# Fitting an antibody to a DNA polymerase III gamma subunit domain

A phenylalanine juts from a helix on the target, with several heavy-chain residues gathered around it. The target is a DNA polymerase III gamma subunit domain-containing protein, possibly one domain of it, from a Candidatus Nealsonbacteria bacterium. The binder is an antibody Fv. All structures and binding outcomes here are computed, not measured.

Target: MELVSKFCDFLCQKKASEAINFLNEITEKGSDLQEFAKILINYLRQALILRLSGLSAKEAENPLITGLTKEEFQKLEKQAFAFTEGELRNILNLFLEAENKMKYSPIPQLPLELAIIESCGIT

Starting antibody: VH: EVKLVESGGGLVKPGGSLKLSCAASGFTFSDSYMSWVRQSPEKRLEWVAEVEDDGSEKYYPDTVTGRFTISRDNAKNILYLEMSSLRSEDTAMYYCTREKNSSRRVVVFDYWGQGTLVTVSA VL: DILLTQSPASLSASVGETVTITCRASENISGFLAWYQQKQGKSPQLLVYNDYFLAEGVPSRFSGSGSDTQFSLKINTLQPEDFGTYYCQHSYNRPITFGGGTKLEIK

This is the structural model for those sequences.
């Protein structure tokens, strides 16, 4: 959760180089990149759900967003509202495709790196 | 590049009316919420009108409600502010602004025009 | 209406110094504070949004922080182009309001 949240800060600010470096750092420290991608996708899904219901959404009132501390929810909310709904949908799709491609890639991190670059190029 | 150009400011007497225009380019105007923000001679900033991307919902502070009307022409990419019953305290530089997130919950003004000056004086 | 109180109202500093500007909300607004920079004779420009995200093209010497009622803008290693007026802004509810501004002048 903490790693994915930090990674999303780079996406929100369109800091592609920093996001790629962060990905390499967590890999060097032994993190499972496939698991990171799955957690990231769920995090982005929760952000999209929050973006869609943002005017009335509260953690207690939204059954699709669970298991977050108050501080984690507040950060997710700030990140969700750093994007338009359309941007967030497109970013989620990019990382879904990247996660699927990882098992076929000769360089396991490459699909995620390409998704980062495309996500940071969305305007 | 995003560009917002205001026009229509000028000198008007109290009780008068004025219509401001903002020509928008460099982005999909019809996807964005837009606002007017004014700056007084004392340099205080005040949000004075907001309209949603399709023009369906409009919002105003109490200071201008009933006197100001925001509108938009998405075919021409123009934002308007109609001002009536003008008072001396309405004297300000009026800025056209774009909202970054186009949401009711979070409003951030990511692009501002150069402004058009409105002076209300007897 | 939510009142945003900025401190200080004015500040003199030299190139190379680090300064901090604060914005206090009259109620708990949780977050989503924005900061704008206005240079003499120009329109305001977005600097920081959602408390701490830098707007596009804003150098990393700027940083925002805070939550609830107390927010700060920090400028490390002041540059000549950083002098001007800084405004905070909330959108927790309508009306959207701005702080009174902090004028940053060269010493």
């Amino acid at each position: 959760m903490e790693l994915v949240s930090k990674f999303c800060d780079f996406l929100c600010q369109k800091k592609a180089s920093e996001a790629i470096n962060f990905l390499n750092e967590i890999t060097e420290k032994g993190s499972d990149l496939q698991e990171f991608a799955k957690i990231l996708i769920n995090y982005l899904r929760q952000a999209l759900i929050l973006r869609l219901s943002g005017l009335s959404a509260k953690e207690a009132e939204n059954p699709l967003i669970t298991g977050l501390t108050k501080e984690e929810f507040q950060k997710l909310e700030k990140q969700a509202f750093a994007f338009t709904e359309g941007e967030l949908r497109n970013i989620l799709n990019l990382f879904l495709e990247a996660e699927n491609k990882m098992k076929y890639s000769p360089i396991p991190q490459l699909p995620l790196e390409l998704a980062i670059i495309e996500s940071c190029g969305i305007t | 590049e995003v560009k917002l150009v205001e026009s229509g400011g000028g000198l008007v007497k109290p009780g008068g009316s004025l219509k401001l225009s903002c020509a928008a380019s460099g982005f999909t105007f019809s996807d964005s919420y837009m606002s007017w923000v004014r700056q007084s001679p004392e340099k205080r900033l005040e949000w004075v009108a907001e309209v949603e991307d399709d023009g369906s919902e409009k919002y105003y502070p109490d200071t201008v409600t009933g006197r100001f009307t925001i509108s938009r022409d998405n075919a021409k990419n123009i934002l308007y502010l109609e001002m009536s019953s003008l008072r001396s305290e309405d004297t300000a530089m009026y800025y056209c602004t774009r909202e970054k997130n186009s949401s009711r919950r979070v409003v951030v003004f990511d692009y501002w025009g150069q402004g058009t000056l409105v002076t209300v004086s007897a | 209406d939510i009142l945003l109180t900025q401190s200080p109202a004015s500040l003199s500093a030299s190139v190379g110094e680090t300064v901090t500007i604060t914005c206090r909300a009259s109620e708990n607004i949780s977050g989503f504070l924005a900061w704008y920079q206005q240079k003499q004779g120009k329109s305001p420009q977005l600097l920081v949004y959602n408390d701490y995200f830098l707007a596009e093209g804003v150098p990393s010497r700027f940083s925002g922080s805070g939550s609830d009622t107390q927010f700060s803008l920090k400028i490390n290693t002041l540059q000549p182009e950083d002098f001007g007026t800084y405004y905070c802004q909330h959108s927790y509810n309508r009306p959207i309001t701005f702080g009174g501004g902090t004028k940053l002048e060269i010493k």

Numbering is sequential along each chain, and residues without a chain label are the target's. Each variant is made from, and compared with, the incumbent, the best design so far.

## 1. Heavy-chain p.Asn101Asp

Problem: In CDR-H3, heavy-chain Asn101 hydrogen-bonds to Phe81's backbone and, through its own backbone, to Arg51. What does an acid do here?

Solution: The variant ranks worse. A salt bridge to Arg51 replaces those bonds, and heavy-chain Ser103 leaves Phe81. Aspartate lacks asparagine's hydrogen-bond donor, and the charge pair apparently cannot compensate.

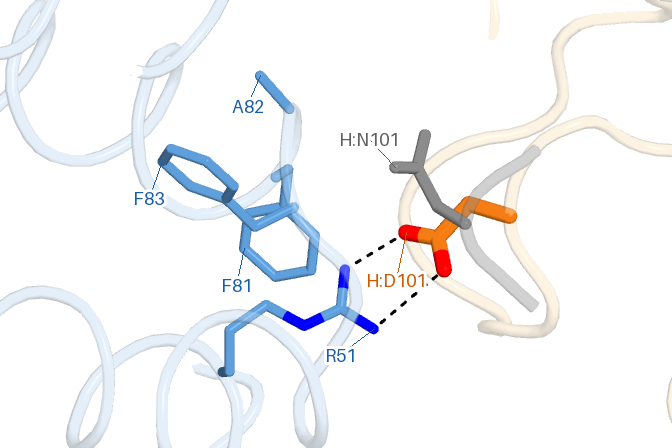
Heavy-chain p.Asn101Asp with Arg51, Phe81, Ala82 and Phe83, showing the old side chain in gray, the new in orange and the target's residues in blue. Here and below, any dashes link polar atoms that lie close in one sampled model; the text counts only contacts that most of the models share.

## 2. Heavy-chain p.Arg105Tyr

Problem: Heavy-chain Arg105 lies against Gly54 and Phe81 and forms a salt bridge with Glu77. How does tyrosine compare?

Solution: It ranks far worse, and no reliable binding arrangement emerges. The salt bridge may matter in this design, where arginine is Glu77's only charged partner.

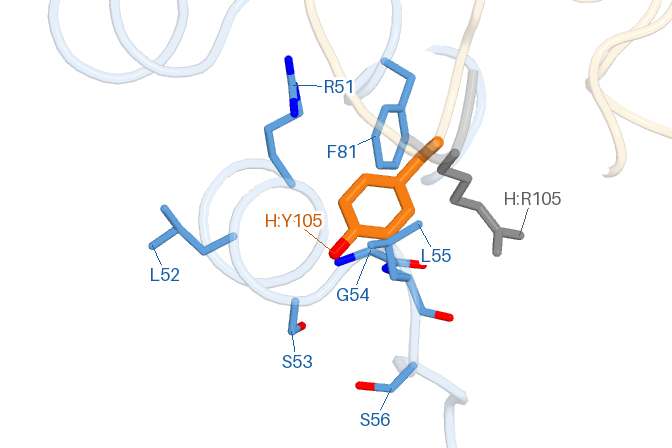
Heavy-chain p.Arg105Tyr laid onto the earlier pose, with Arg51 to Ser56 and Phe81.

## 3. Heavy-chain p.Asn101Leu

Problem: What happens when leucine replaces heavy-chain Asn101, the hydrogen-bonding partner of Arg51 and Phe81?

Solution: The ranking is about the same, so the incumbent stays. Leucine keeps the backbone bond to Arg51 and nestles against Phe81, Ala82 and Phe83. That packing seems to offset the lost bonds to Phe81 and between light-chain Tyr49 and Cys12.

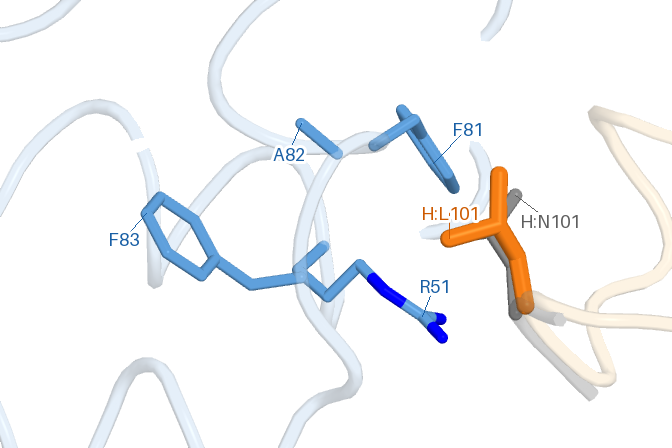
Heavy-chain p.Asn101Leu with Arg51, Phe81, Ala82 and Phe83.

## 4. Heavy-chain p.Arg104Pro

Problem: Heavy-chain Arg104 only grazes Leu55. What follows from a rigid proline?

Solution: The variant ranks about level and is not kept. Proline makes no lasting target contact, suggesting that this side chain contributes little.

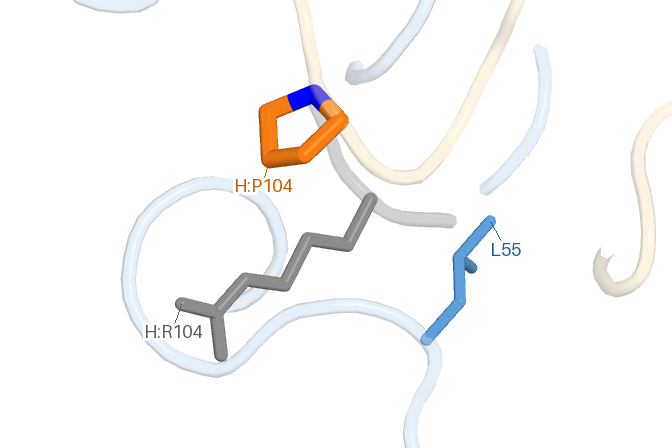
Heavy-chain p.Arg104Pro with Leu55.

## 5. Heavy-chain p.Asn101Phe

Problem: How does an aromatic ring fare in place of heavy-chain Asn101 and its bonds to Arg51 and Phe81?

Solution: It ranks worse. The ring meets Phe81 and Phe83, but the Arg51 bond disappears. Light-chain contacts reshuffle, and heavy-chain Arg105 leaves Phe81. Since leucine is tolerated, the ring's bulk is the likely trouble.

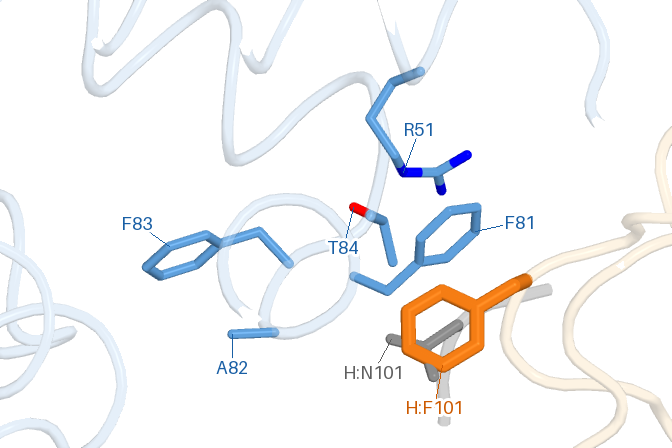
Heavy-chain p.Asn101Phe with Arg51 and Phe81 to Thr84.

## 6. Heavy-chain p.Val106Phe

Problem: Heavy-chain Val106 rests against Phe81. What does a larger hydrophobic side chain do?

Solution: This variant ranks far worse, with its placement on the target uncertain. The space beside Phe81 probably fits valine but not a ring.

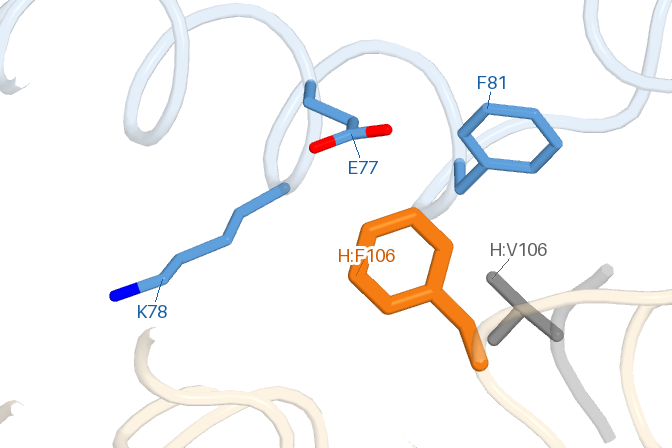
Heavy-chain p.Val106Phe with Glu77, Lys78 and Phe81.

## 7. Light-chain p.Phe53Leu

Problem: In CDR-L2, light-chain Phe53 spans neighboring helices, touching Asp9, Cys12, Gln13, Gln79 and Ala82. How does the smaller leucine fare?

Solution: It ranks far better and becomes the incumbent. Leucine retains only Asp9, Cys12 and Gln13, while light-chain Tyr52 gains packing against Asp9 and Lys78, and heavy-chain Ser103 leaves Phe81. Removing the ring plausibly lets CDR-L2 settle more comfortably.

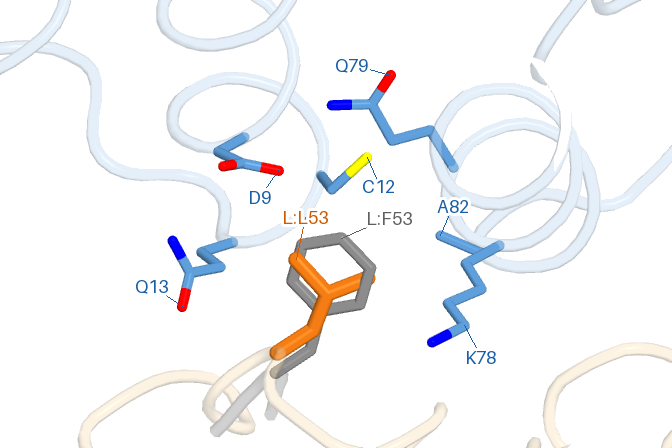
Light-chain p.Phe53Leu with Asp9, Cys12, Gln13, Lys78, Gln79 and Ala82.

## 8. Heavy-chain p.Ser102Lys, light-chain p.Ser30Arg and p.Ile96Val

Problem: Heavy-chain Ser102 brushes Arg51, while light-chain Ser30 and Ile96 make no consistent target contact. What do these substitutions do together?

Solution: The variant ranks better, and all three are carried forward. Light-chain Arg30 bonds to Ser56's backbone and takes over the Glu77 salt bridge from heavy-chain Arg105. Heavy-chain Lys102 skims Arg51 and Thr84, light-chain Val96 stays clear, and heavy-chain Asn101 loses its Arg51 bond. The new arginine is a plausible contributor, but no substitution is tested alone.

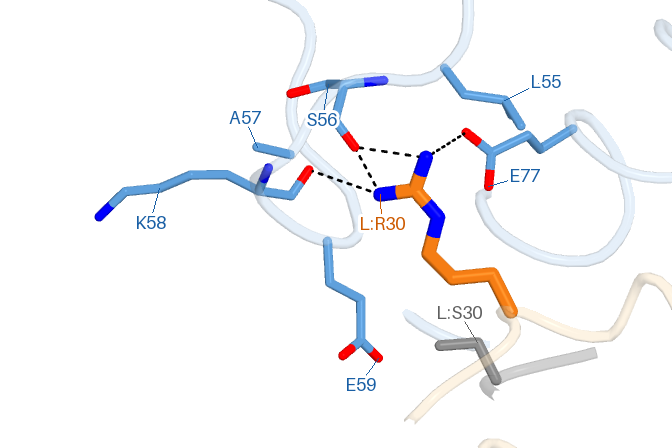
Light-chain p.Ser30Arg with Leu55 to Glu59 and Glu77.

## 9. Heavy-chain p.Asn101Thr

Problem: Heavy-chain Asn101 now bonds only to Phe81's backbone. How does threonine compare?

Solution: Threonine ranks better, giving a new incumbent. It restores the backbone bond to Arg51 and contacts Ala82, while light-chain Asn50 gains Lys78 packing and a bond to Phe81's backbone. A compact, uncharged residue appears to seat the loop well, consistent with the setbacks from aspartate and phenylalanine.

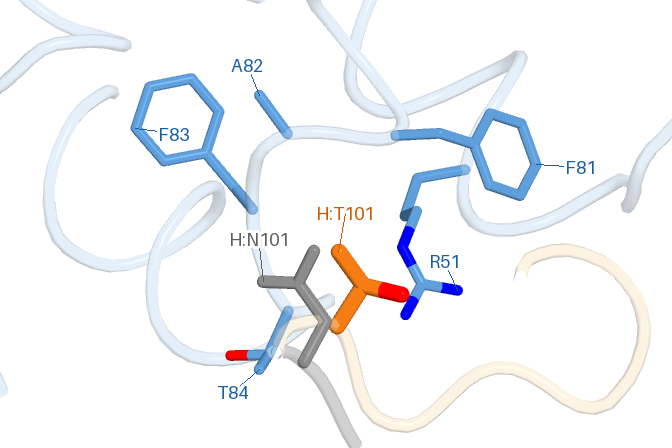
Heavy-chain p.Asn101Thr with Arg51 and Phe81 to Thr84.

## 10. Heavy-chain p.Arg105Glu, light-chain p.Gly31Glu and p.Leu54Thr

Problem: Heavy-chain Arg105 now leans on Leu55 and bonds to its backbone. Light-chain Gly31 grazes Lys78, and light-chain Leu54 bonds through its backbone to Gln13. What is the combined effect?

Solution: The variant ranks far worse and finds no dependable pose. Added acids near Glu77 could be repelled, though the blame cannot be assigned to one substitution.

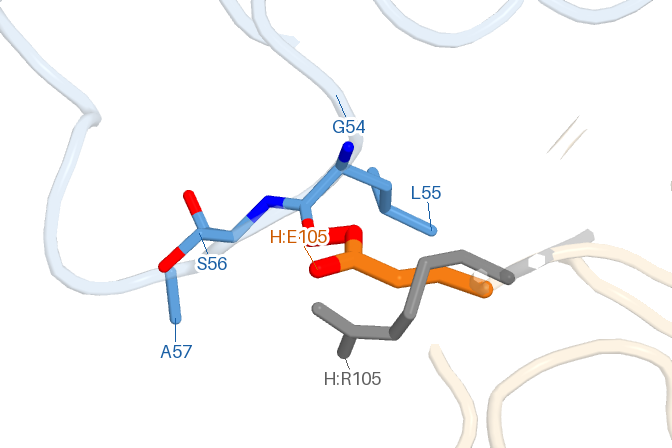
Heavy-chain p.Arg105Glu with Gly54 to Ala57.

## 11. Light-chain p.Leu53Phe

Problem: Light-chain Leu53 touches Cys12 and Gln13. What does phenylalanine do now that other positions have changed?

Solution: The reversion ranks far worse. The ring also reaches Asp9, Lys78, Gln79 and Ala82, but heavy-chain Arg105 loses its bond to Leu55. Leucine wins in both backgrounds, suggesting that the ring's extra contacts come with a poorer fit.

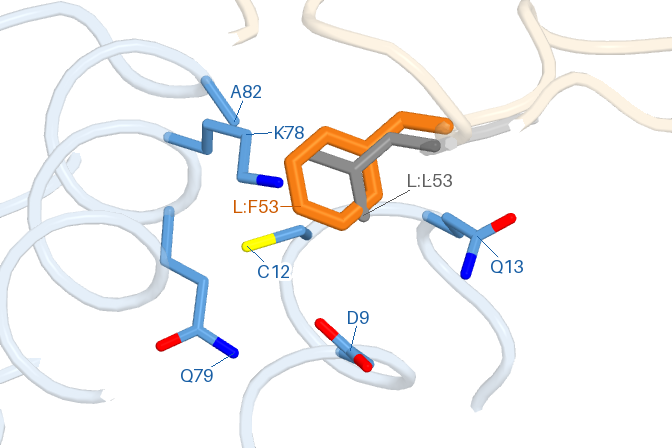
Light-chain p.Leu53Phe with Asp9, Cys12, Gln13, Lys78, Gln79 and Ala82.

## 12. Heavy-chain p.Ser103Leu

Problem: Heavy-chain Ser103 lightly contacts Arg51 and Phe81. How does leucine fare there?

Solution: It ranks far worse, leaving the binding geometry unresolved. Leucine may be too long for this spot, although no contacts are available to confirm that.

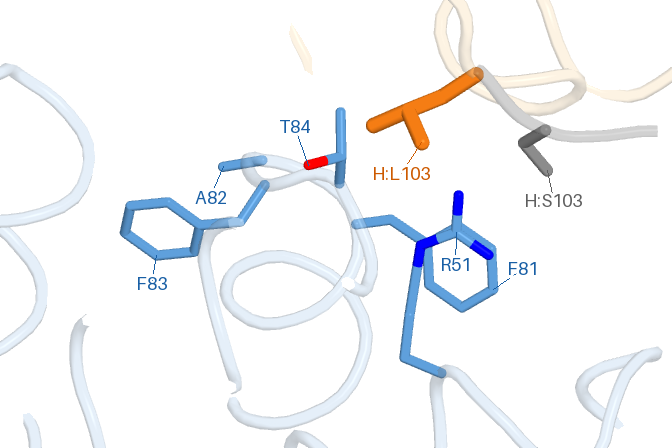
Heavy-chain p.Ser103Leu with Arg51 and Phe81 to Thr84.

## 13. Heavy-chain p.Ser103Val and p.Arg105Tyr, light-chain p.Tyr92Phe

Problem: Heavy-chain Ser103 skims Arg51 and Phe81, heavy-chain Arg105 bonds to Leu55, and light-chain Tyr92 rests on Leu55. What comes of making all three more hydrophobic?

Solution: The ranking hardly moves, and the incumbent stands. Heavy-chain Val103 meets Phe81, Phe83 and Thr84, heavy-chain Tyr105 meets Leu55 and Phe81, and light-chain Phe92 stays on Leu55. This packing may balance the loss of heavy-chain backbone bonds to Arg51. Tyrosine is tolerated here, unlike in variant 2, perhaps because light-chain Arg30 can now serve Glu77, though the accompanying substitutions could also be responsible.

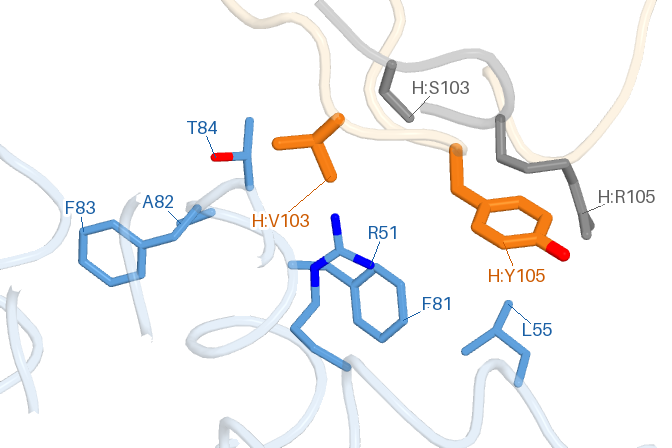
Heavy-chain p.Ser103Val and p.Arg105Tyr, with the old binder laid onto the new pose, beside Arg51, Leu55 and Phe81 to Thr84.

## 14. Heavy-chain p.Lys100Trp

Problem: Heavy-chain Lys100 makes glancing contact with Ala82 and Thr84. What does tryptophan bring?

Solution: The variant ranks worse. Tryptophan sits against Ala82, but heavy-chain Thr101 loses Arg51 and Ala82, and light-chain Asn50 loses its Phe81 bond. The large ring seems to displace more useful neighbors.

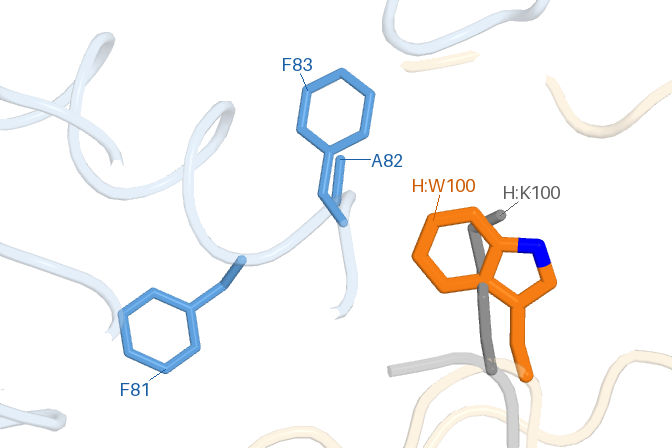
Heavy-chain p.Lys100Trp with Phe81, Ala82 and Phe83.

## 15. Heavy-chain p.Lys102Gln, light-chain p.Arg30Tyr and p.Asn50Lys

Problem: Heavy-chain Lys102 contacts Thr84 and bonds through its backbone to Arg51. Light-chain Arg30 engages Ser56, Glu59 and Glu77, and light-chain Asn50 bonds to the backbones of Lys78 and Phe81. How does replacing them turn out?

Solution: The result ranks far worse, with no trustworthy pose. Losing the Glu77 salt bridge or placing lysine beside Lys78 could each hurt, but their effects cannot be separated.

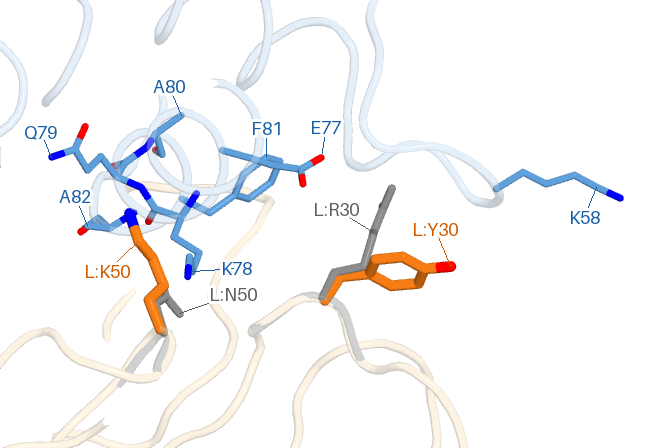
Light-chain p.Arg30Tyr and p.Asn50Lys laid onto the earlier pose, with Lys58 and Glu77 to Ala82.

## What this target wants

Variant 9 is the best overall and ranks far better than the start, with a confidently predicted interface. It carries heavy-chain p.Asn101Thr and p.Ser102Lys, and light-chain p.Ser30Arg, p.Phe53Leu and p.Ile96Val.

Final antibody: VH: EVKLVESGGGLVKPGGSLKLSCAASGFTFSDSYMSWVRQSPEKRLEWVAEVEDDGSEKYYPDTVTGRFTISRDNAKNILYLEMSSLRSEDTAMYYCTREKTKSRRVVVFDYWGQGTLVTVSA VL: DILLTQSPASLSASVGETVTITCRASENIRGFLAWYQQKQGKSPQLLVYNDYLLAEGVPSRFSGSGSDTQFSLKINTLQPEDFGTYYCQHSYNRPVTFGGGTKLEIK

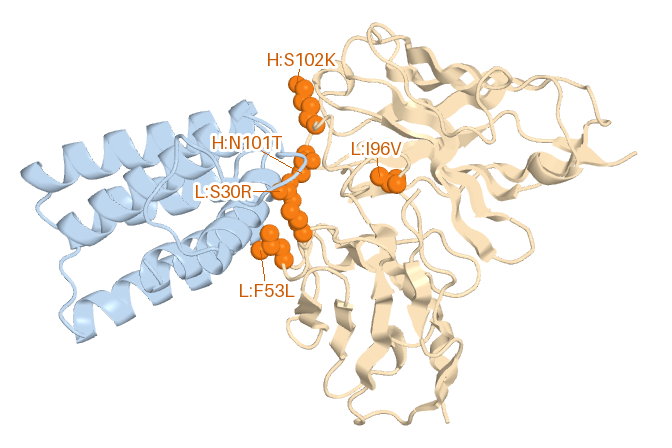
The final complex, with the target pale blue, the binder pale orange and side chains that differ from the start as orange spheres.

On the heavy chain, the predictions favor compact, uncharged residues around Phe81 and Ala82: threonine at 101 and valine at 106. The backbones of heavy-chain 101 and 102 hold Arg51, and heavy-chain Arg105 holds Leu55.

On the light chain, the clearest preference is leucine at 53, against Cys12 and Gln13. The favored design also offers Glu77 a positive partner in light-chain Arg30, Lys78 a negative one in light-chain Asp51, and the target's backbone a neutral hydrogen-bond donor in light-chain Asn50. Light-chain Phe32, Tyr49 and Tyr52 supply aromatic packing, though they are never varied.

The predictions disfavor rings at light-chain 53 and heavy-chain 100, 101 and 106, leucine at heavy-chain 103, and aspartate at heavy-chain 101. Overall, they favor side chains small enough to leave their neighbors' hydrogen bonds intact.